Student: The target is a MoaD family protein from a Nitrososphaerales archaeon: MIKTQVRLLGDLREAMGKEKLEIELSSNLSLKELIEDKLLRYEKLEEHLIDPATKKIRTDIIILVNERSIESSIESEIVKDGDIITLAPVVAGG

The starting antibody Fv, numbered sequentially along each chain: VH: EVQLVESGGGLVQPGGSLRLSCAASGFTFSKSAMSWVRQAPGKGLEWVSVIYTDGSTYYADSVKGRFTISRHNSKNTLYLQMNSLRAEDTAVYYCARLWHGFDVWGQGTTVTVSS VL: DIVMTQSPSFLSASVGDRVTITCRASQGVDVVYLAWYQQKPGKAPKLLIYAASILQSGVPSRFSGSGSGTEFTLTISSLQPEDFATYYCQQMDESSSITFGQGTKLEIK

The two are predicted to dock like this:
Amino acid sequence: MIKTQVRLLGDLREAMGKEKLEIELSSNLSLKELIEDKLLRYEKLEEHLIDPATKKIRTDIIILVNERSIESSIESEIVKDGDIITLAPVVAGG
Amino acid sequence: EVQLVESGGGLVQPGGSLRLSCAASGFTFSKSAMSWVRQAPGKGLEWVSVIYTDGSTYYADSVKGRFTISRHNSKNTLYLQMNSLRAEDTAVYYCARLWHGFDVWGQGTTVTVSS
Amino acid sequence: DIVMTQSPSFLSASVGDRVTITCRASQGVDVVYLAWYQQKPGKAPKLLIYAASILQSGVPSRFSGSGSGTEFTLTISSLQPEDFATYYCQQMDESSSITFGQGTKLEIK
Repeated sequence: MIKTQVRLLGDLREAMGKEKLEIELSSNLSLKELIEDKLLRYEKLEEHLIDPATKKIRTDIIILVNERSIESSIESEIVKDGDIITLAPVVAGG
Repeated sequence: EVQLVESGGGLVQPGGSLRLSCAASGFTFSKSAMSWVRQAPGKGLEWVSVIYTDGSTYYADSVKGRFTISRHNSKNTLYLQMNSLRAEDTAVYYCARLWHGFDVWGQGTTVTVSS
Repeated sequence: DIVMTQSPSFLSASVGDRVTITCRASQGVDVVYLAWYQQKPGKAPKLLIYAASILQSGVPSRFSGSGSGTEFTLTISSLQPEDFATYYCQQMDESSSITFGQGTKLEIK
């Protein structure tokens, strides 16, 4: 059993009503699989995470796994036990 | 290689106007938030304005109502229209890409506002 | 807006020294939105650290960042001659306009 945490910031946090999700996996998944199989099942999260025009994750979302930025393919990133995944919109208040 | 090149700086009198341009290359411009950051002579960095991919814009209080940020995605160009210029607007103006910080900067263009 | 205050404003140190620069925020800043920059005279700033502790690509491992909430630090573990520069912290937290610290000028003895 693999336990991971997903941190949600900005409009993702507001849509879900919480800053953190605890996710359990039976095996190591790619970050893409984690998002598609565990996160997008939440309608509120899908509505705010997916760009409706492209059907892909918004390009203004910073994705971190622990302390590393995921700048290219989420398919190649494998989620491990204890990982903390951060989804943070690039925004300035004003 | 990722590159930003500013132009349009110069000497202008108080109350005048100037338009800065920033040519971007080496990345998908339309998918990046873009910003202007300035630095007065001998002073620190001051954020000026940002334009996001959805077209929303934000401004520092010191320039709000006088400056307008815009972008032309098919030309890979960011703009800053500066109106009602004041002496305190004198600075080097940097174009910067905003990602997990300002990760790409141009070389800057100098604006001098003087009588 | 969140005011970022750096200390010290000026620092003189020798090659090989461990140097620490502190940035304090007037209200909490999520670590993901905190960055550090290096600027040499006549040059554009260069991103060193993002998300408070993550090194930008190409930045030497002697640089490190830490902190959360209202206090953040940049550390250079063994100062090199090329580290002579001014350092800025910066926040882009959702609750504020983007702001920079006032800068810390580091001179090498």

All structures and binding outcomes here are computed, not measured.

What happens with light-chain D30W and Y33M?

Tutor: D30 forms a salt bridge with target R7 and touches L9, while Y33 hydrogen-bonds to the target's P89 backbone. Predicted binding is far weaker, with no reliable pose. Either loss could be responsible.

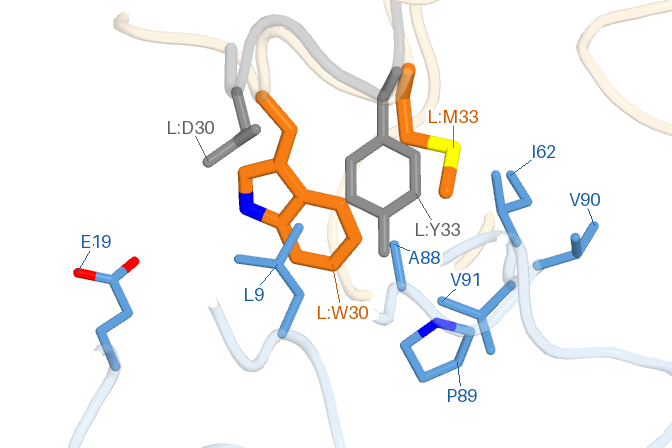
Light-chain D30W and Y33M overlaid on the earlier pose near target L9 and P89, with old side chains gray, new ones orange and target residues blue. In every panel, a dashed line is a polar contact in that particular model; some don't hold up in repeat predictions, and the text doesn't count them.

Student: What about heavy-chain T53F with light-chain S95Y and S97P?

Tutor: T53 and S95 have no steady contacts, and S97 bonds backbone to backbone with target G93. Predicted affinity is much higher, so this becomes the running best. F53 meets target D60, while Y95 lies against G10 and V91 and hydrogen-bonds to the D11 and V91 backbones. P97 gives up the G93 bond, but heavy-chain W47 and Y58 now reach that glycine. The added surface probably helps, though the swaps share the credit.

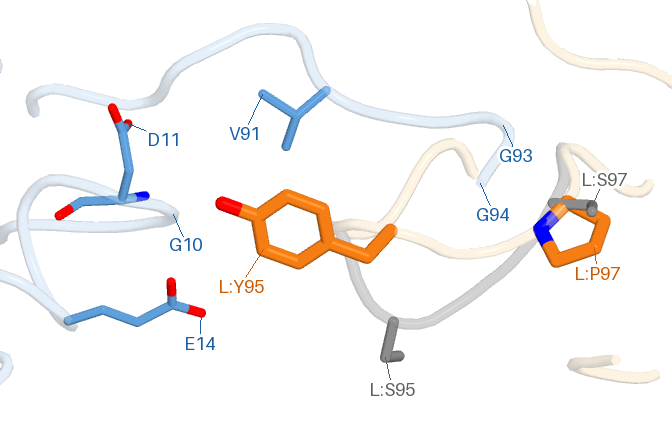
Light-chain S95Y and S97P near target G10, D11, V91 and G93, with the old binder overlaid on the new pose.

Student: And light-chain Y33M alone?

Tutor: Besides its P89 bond, Y33 now rests against target L9 and A88. The variant is predicted to bind far more weakly and has no dependable pose. Methionine is hydrophobic but lacks the ring and hydroxyl, which probably both matter.

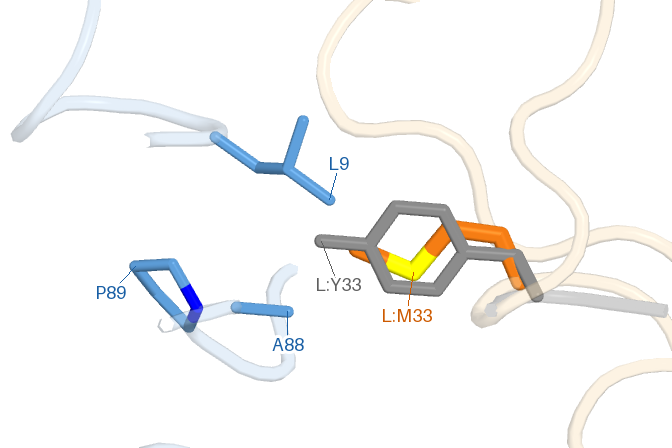
Light-chain Y33M beside target L9, A88 and P89.

Student: How do light-chain D30F, Y33D and S53R fare together?

Tutor: D30 pairs with target R7, Y33 covers L9, A88 and P89, and S53 grazes E67. They are expected to reduce affinity sharply. No trustworthy pose emerges, although removing both the salt bridge and the tyrosine is a plausible cause.

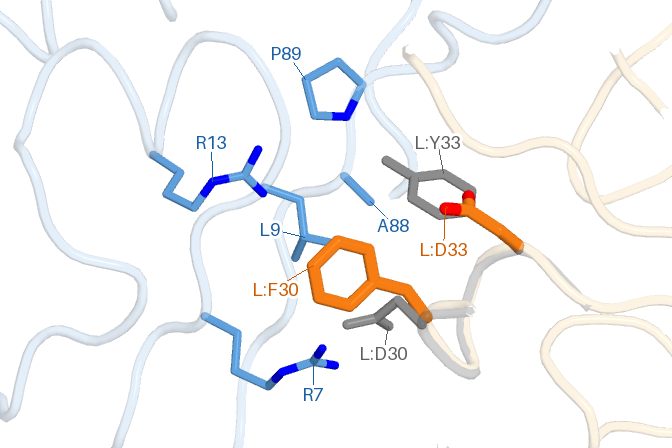
Light-chain Y33D and D30F overlaid on the earlier pose near target R7, L9 and P89.

Student: What do light-chain Y50F and M92V do?

Tutor: Framework Y50 leans on target S69, and M92, in CDR-L3, only brushes I62 and A92. The pair is computed to be strongly unfavorable. F50 keeps S69 and V92 reaches V91, but light-chain V32 loses A88 and heavy-chain W47 loses G93. The lost hydroxyl or the shorter, branched valine may disturb the fit.

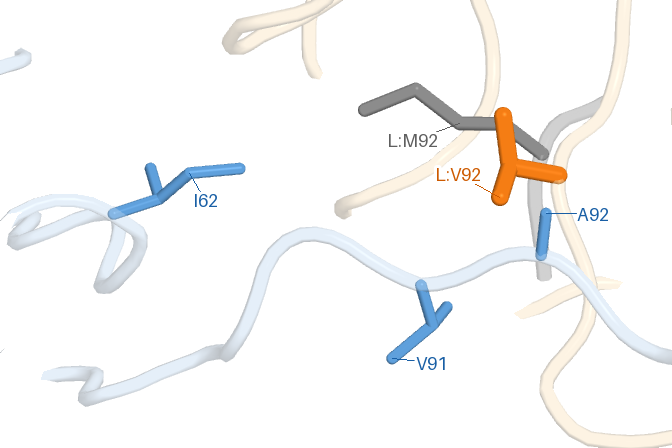
Light-chain M92V near target I62, V91 and A92.

Student: And light-chain Y50T?

Tutor: This replaces the ring lying against target S69. Predicted affinity is far lower, and the pose is uncertain. Threonine has a hydroxyl but probably too little reach.

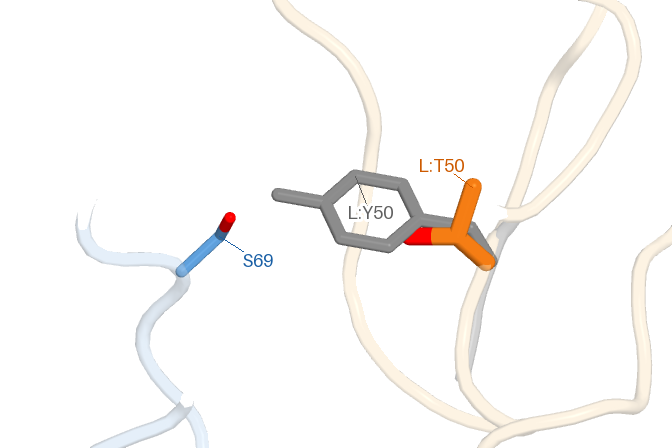
Light-chain Y50T overlaid on the earlier pose beside target S69.

Student: What about light-chain Y33D by itself?

Tutor: The tyrosine's partners are again target L9, A88 and P89. Predicted binding is weaker. D33 makes no lasting contact, and the pose shifts, taking heavy-chain W99 off I61 and V90. With methionine also unfavorable, this nonpolar patch seems to suit tyrosine's shape and bonding.

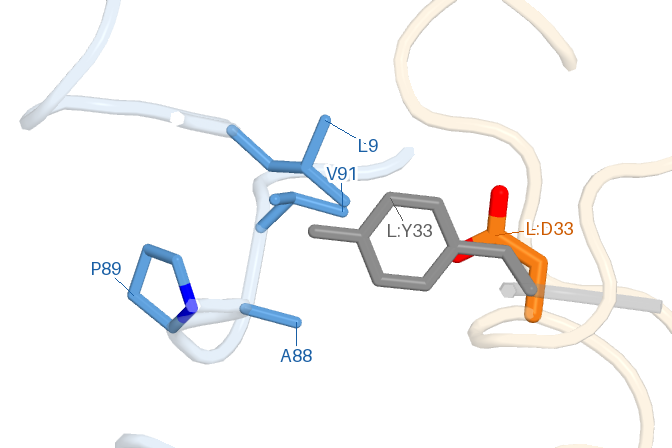
Light-chain Y33D near target L9, A88 and P89.

Student: What happens with light-chain I98R?

Tutor: I98 sits against target A92. The swap is expected to reduce affinity greatly. R98 hydrogen-bonds to the V91 backbone, but light-chain Y33 loses A88 and heavy-chain W47 loses G93. A long, charged side chain probably fits poorly beside this uncharged tail.

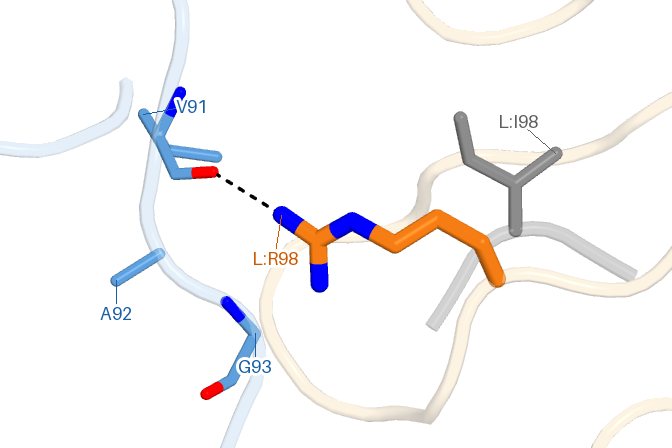
Light-chain I98R beside target V91, A92 and G93.

Student: And heavy-chain Y58S and W99A with light-chain S96T?

Tutor: Y58 covers target G93 and G94, W99 spans D60, I61, I62 and V90, and S96 shares a backbone bond with G93. This design is predicted to bind much more weakly. T96 keeps that bond, but S58 loses G94 and A99 only skims I62 and V90. Losing the aromatic surface is the likely cost.

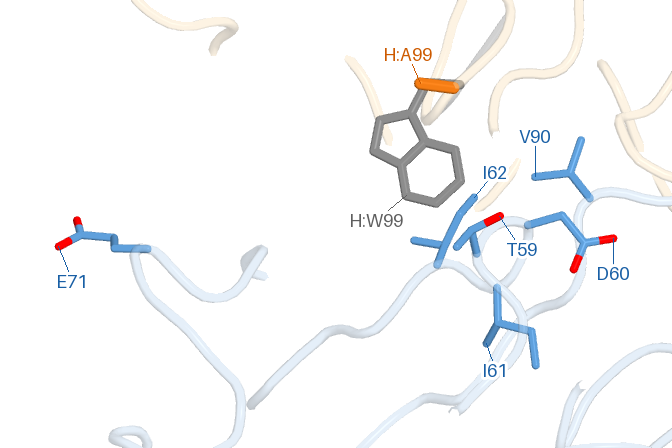
Heavy-chain W99A near target D60, I61, I62 and V90.

Student: What does light-chain D93F do?

Tutor: D93 hardly reaches target A92. Predicted affinity is about the same, and the running best stays. F93 is just as peripheral, which may explain the tolerance.

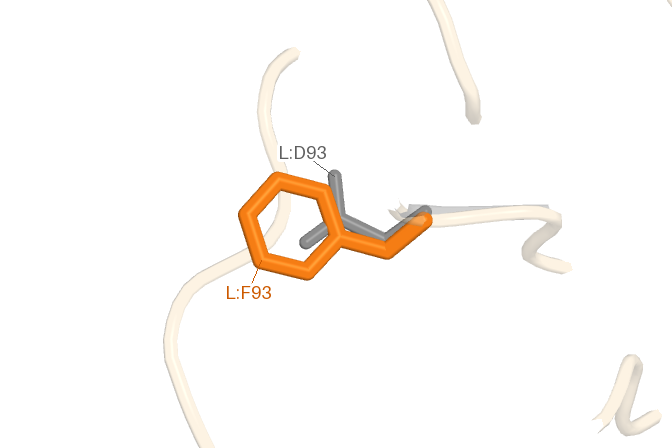
Light-chain D93F, with no target residue near enough to draw.

Student: How about heavy-chain L98D with light-chain D30E and Y95I?

Tutor: L98 touches target V90, D30 pairs with R7, and Y95 engages G10, D11 and V91. The combination is computed to be very unfavorable, without a credible pose. Placing charge against V90 and removing the ring are both suspects.

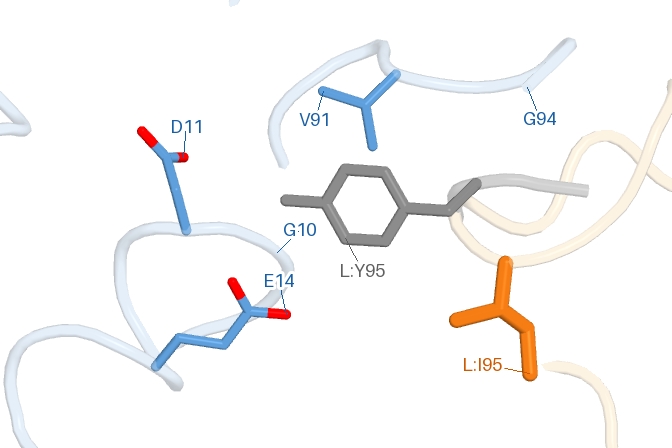
Light-chain Y95I overlaid on the earlier pose near target G10, D11 and V91.

Student: And heavy-chain H100Q with light-chain I54Y and S96L?

Tutor: H100 touches target I62 and hydrogen-bonds to E71, I54 lies along E67 and R68, and S96 bonds to G93. Predicted binding is much weaker. Y54 adds a bond to the N66 backbone, but Q100 loses E71 and L96 loses G93, which probably outweighs it.

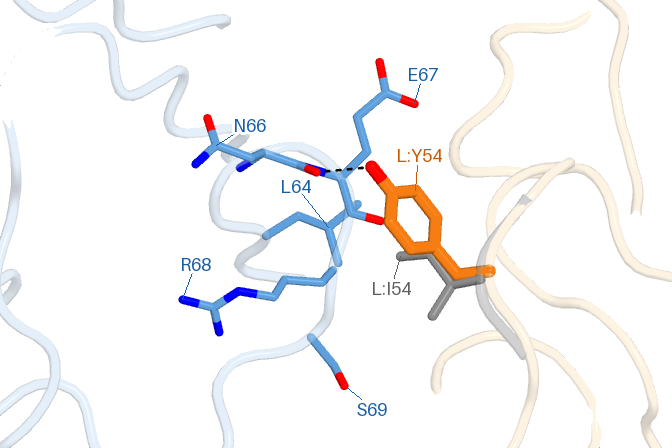
Light-chain I54Y near target N66, E67 and R68.

Student: What about light-chain M92F?

Tutor: M92 has only glancing contact with target I62 and A92. Predicted affinity is higher, making this the running best. F92 touches them just as lightly, but light-chain V32 now reaches I62. The ring may brace neighboring loops, though the contacts explain little.

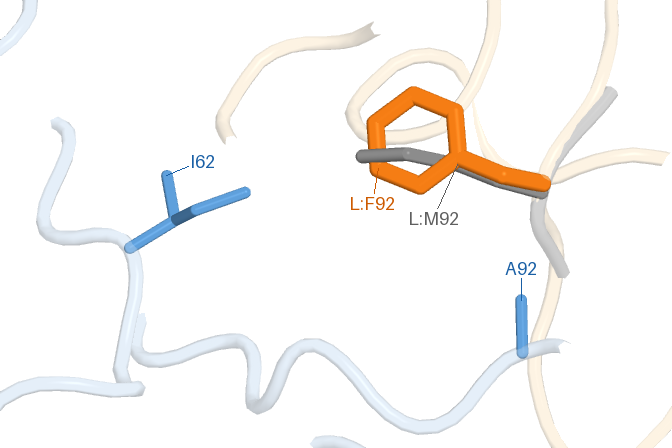
Light-chain M92F near target I62 and A92.

Student: And heavy-chain Y52W?

Tutor: Y52 lies on target V90 and V91 and hydrogen-bonds to the A92 backbone. The variant is predicted to bind far more weakly. W52 keeps those contacts, yet heavy-chain W99 loses a bond to E71 and light-chain V32 leaves L64. Perhaps the larger ring nudges the target out of place.

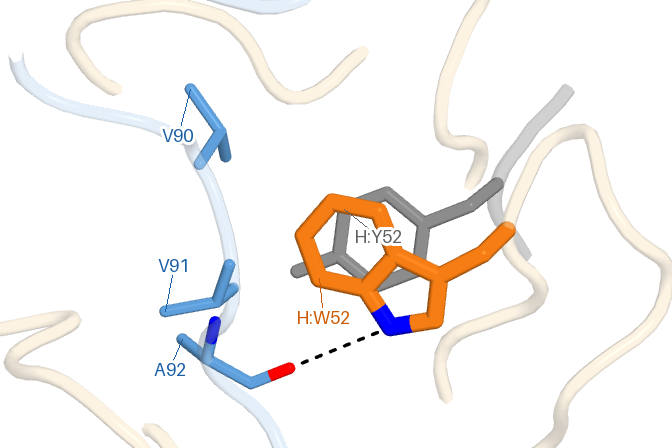
Heavy-chain Y52W beside target V90, V91 and A92.

Student: What do light-chain V31F and S96T do?

Tutor: V31 has no regular partner, and S96 holds target G93 through its backbone. The pair is expected to enhance affinity and is carried forward. F31 lies against R7, T96 keeps the G93 bond, and light-chain Y95 gains a hydrogen bond to E14. Aromatic rings pair well with arginine, but neither swap is tested alone.

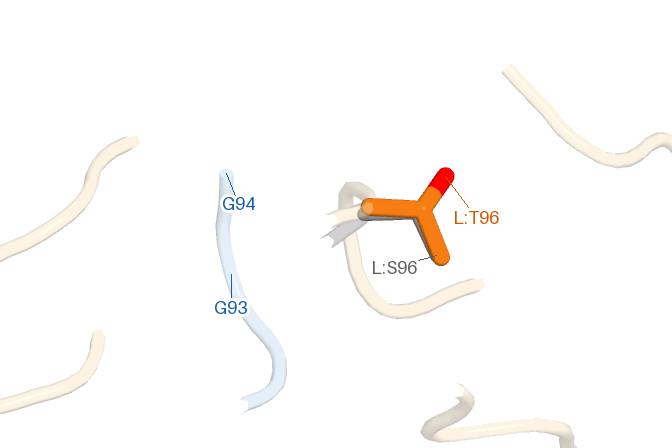
Light-chain S96T beside target G93 and G94.

Student: How do heavy-chain L98I and light-chain S53E fare?

Tutor: L98 rests on target V90, and S53 just brushes E67. Predicted affinity is much lower. I98 keeps V90, but E53 sits close to the like-charged E67, and heavy-chain W99 loses I62 and V90. Repulsion, altered branching or both could be the cause.

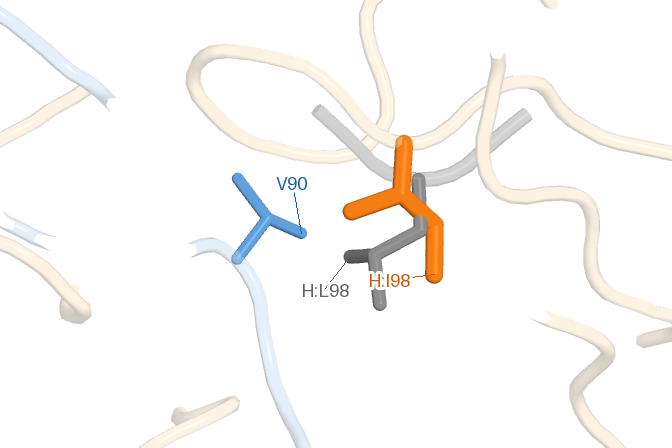
Heavy-chain L98I beside target V90.

Student: And light-chain Y95S?

Tutor: Y95 contacts target G10, D11, E14 and V91, with hydrogen bonds to all but G10. Predicted binding is weaker. Serine loses those bonds and only grazes the tail, suggesting that tyrosine contributes by bridging the tail and the region around D11.

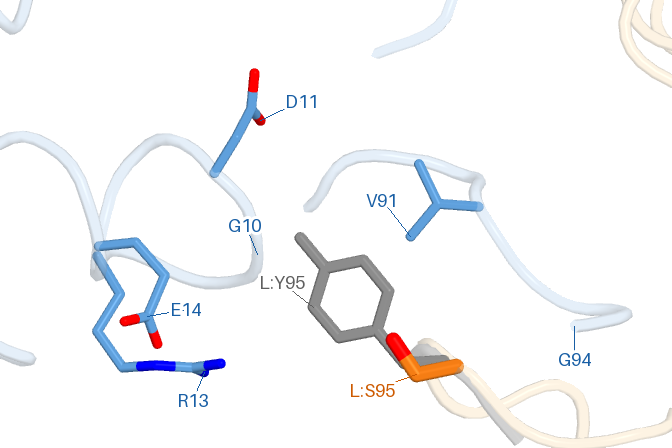
Light-chain Y95S near target G10, D11, E14 and V91.

Student: What about heavy-chain Y52L with light-chain T96L?

Tutor: Y52 holds target V90 through A92, and T96 bonds to G93. These swaps are computed to be highly unfavorable. L52 makes no steady contact, L96 loses the bond, and heavy-chain W99 and H100 both lose their bonds to E71. A loosened grip on the tail may unsettle the wider interface.

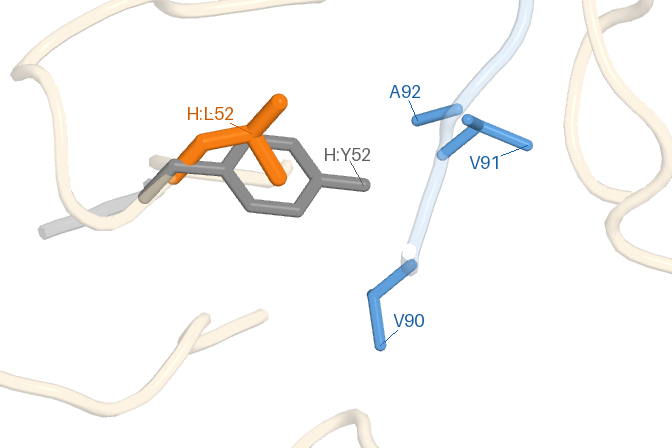
Heavy-chain Y52L near target V90, V91 and A92.

Student: Which design comes out best overall?

Tutor: The one carrying heavy-chain T53F and light-chain V31F, M92F, S95Y, S96T and S97P. It is predicted to bind much more tightly than the start, with a confidently modelled interface: VH: EVQLVESGGGLVQPGGSLRLSCAASGFTFSKSAMSWVRQAPGKGLEWVSVIYFDGSTYYADSVKGRFTISRHNSKNTLYLQMNSLRAEDTAVYYCARLWHGFDVWGQGTTVTVSS VL: DIVMTQSPSFLSASVGDRVTITCRASQGVDFVYLAWYQQKPGKAPKLLIYAASILQSGVPSRFSGSGSGTEFTLTISSLQPEDFATYYCQQFDEYTPITFGQGTKLEIK

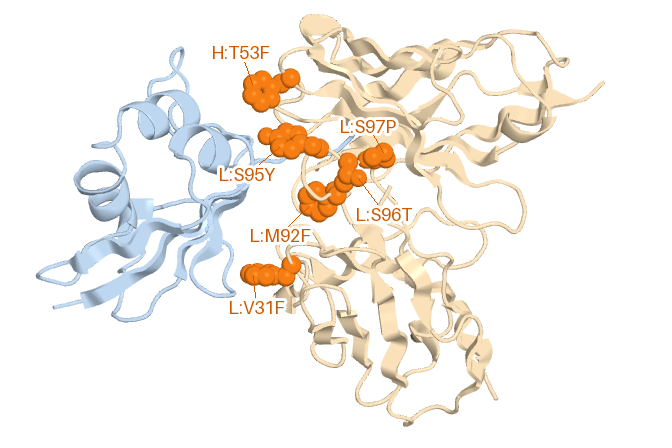
The final complex, with the target pale blue, the binder pale orange and changed side chains as orange spheres.

Student: So what does this target want from a binder?

Tutor: The predictions favor enclosing its tail, V90 to G94, in aromatic and hydrophobic side chains while hydrogen-bonding to its backbone. On the heavy chain, that means tyrosine at 52 and probably Y58 and L98, with W99 and H100 covering target I62 and bonding to E71.

On the light chain, single swaps support tyrosine at 33 for target L9, A88 and P89, at 50 for S69, and at 95 for D11, E14 and V91. They also favor phenylalanine at 92 and isoleucine over arginine at 98. Combined swaps suggest keeping D30 and F31 at target R7, and serine or threonine at 96 beside G93.

The predictions argue against shrinking the contacting aromatics, enlarging heavy-chain Y52, putting charge on nonpolar patches and, less certainly, placing an acid near target E67. A new hydrogen bond is unlikely to help if it costs the surrounding fit.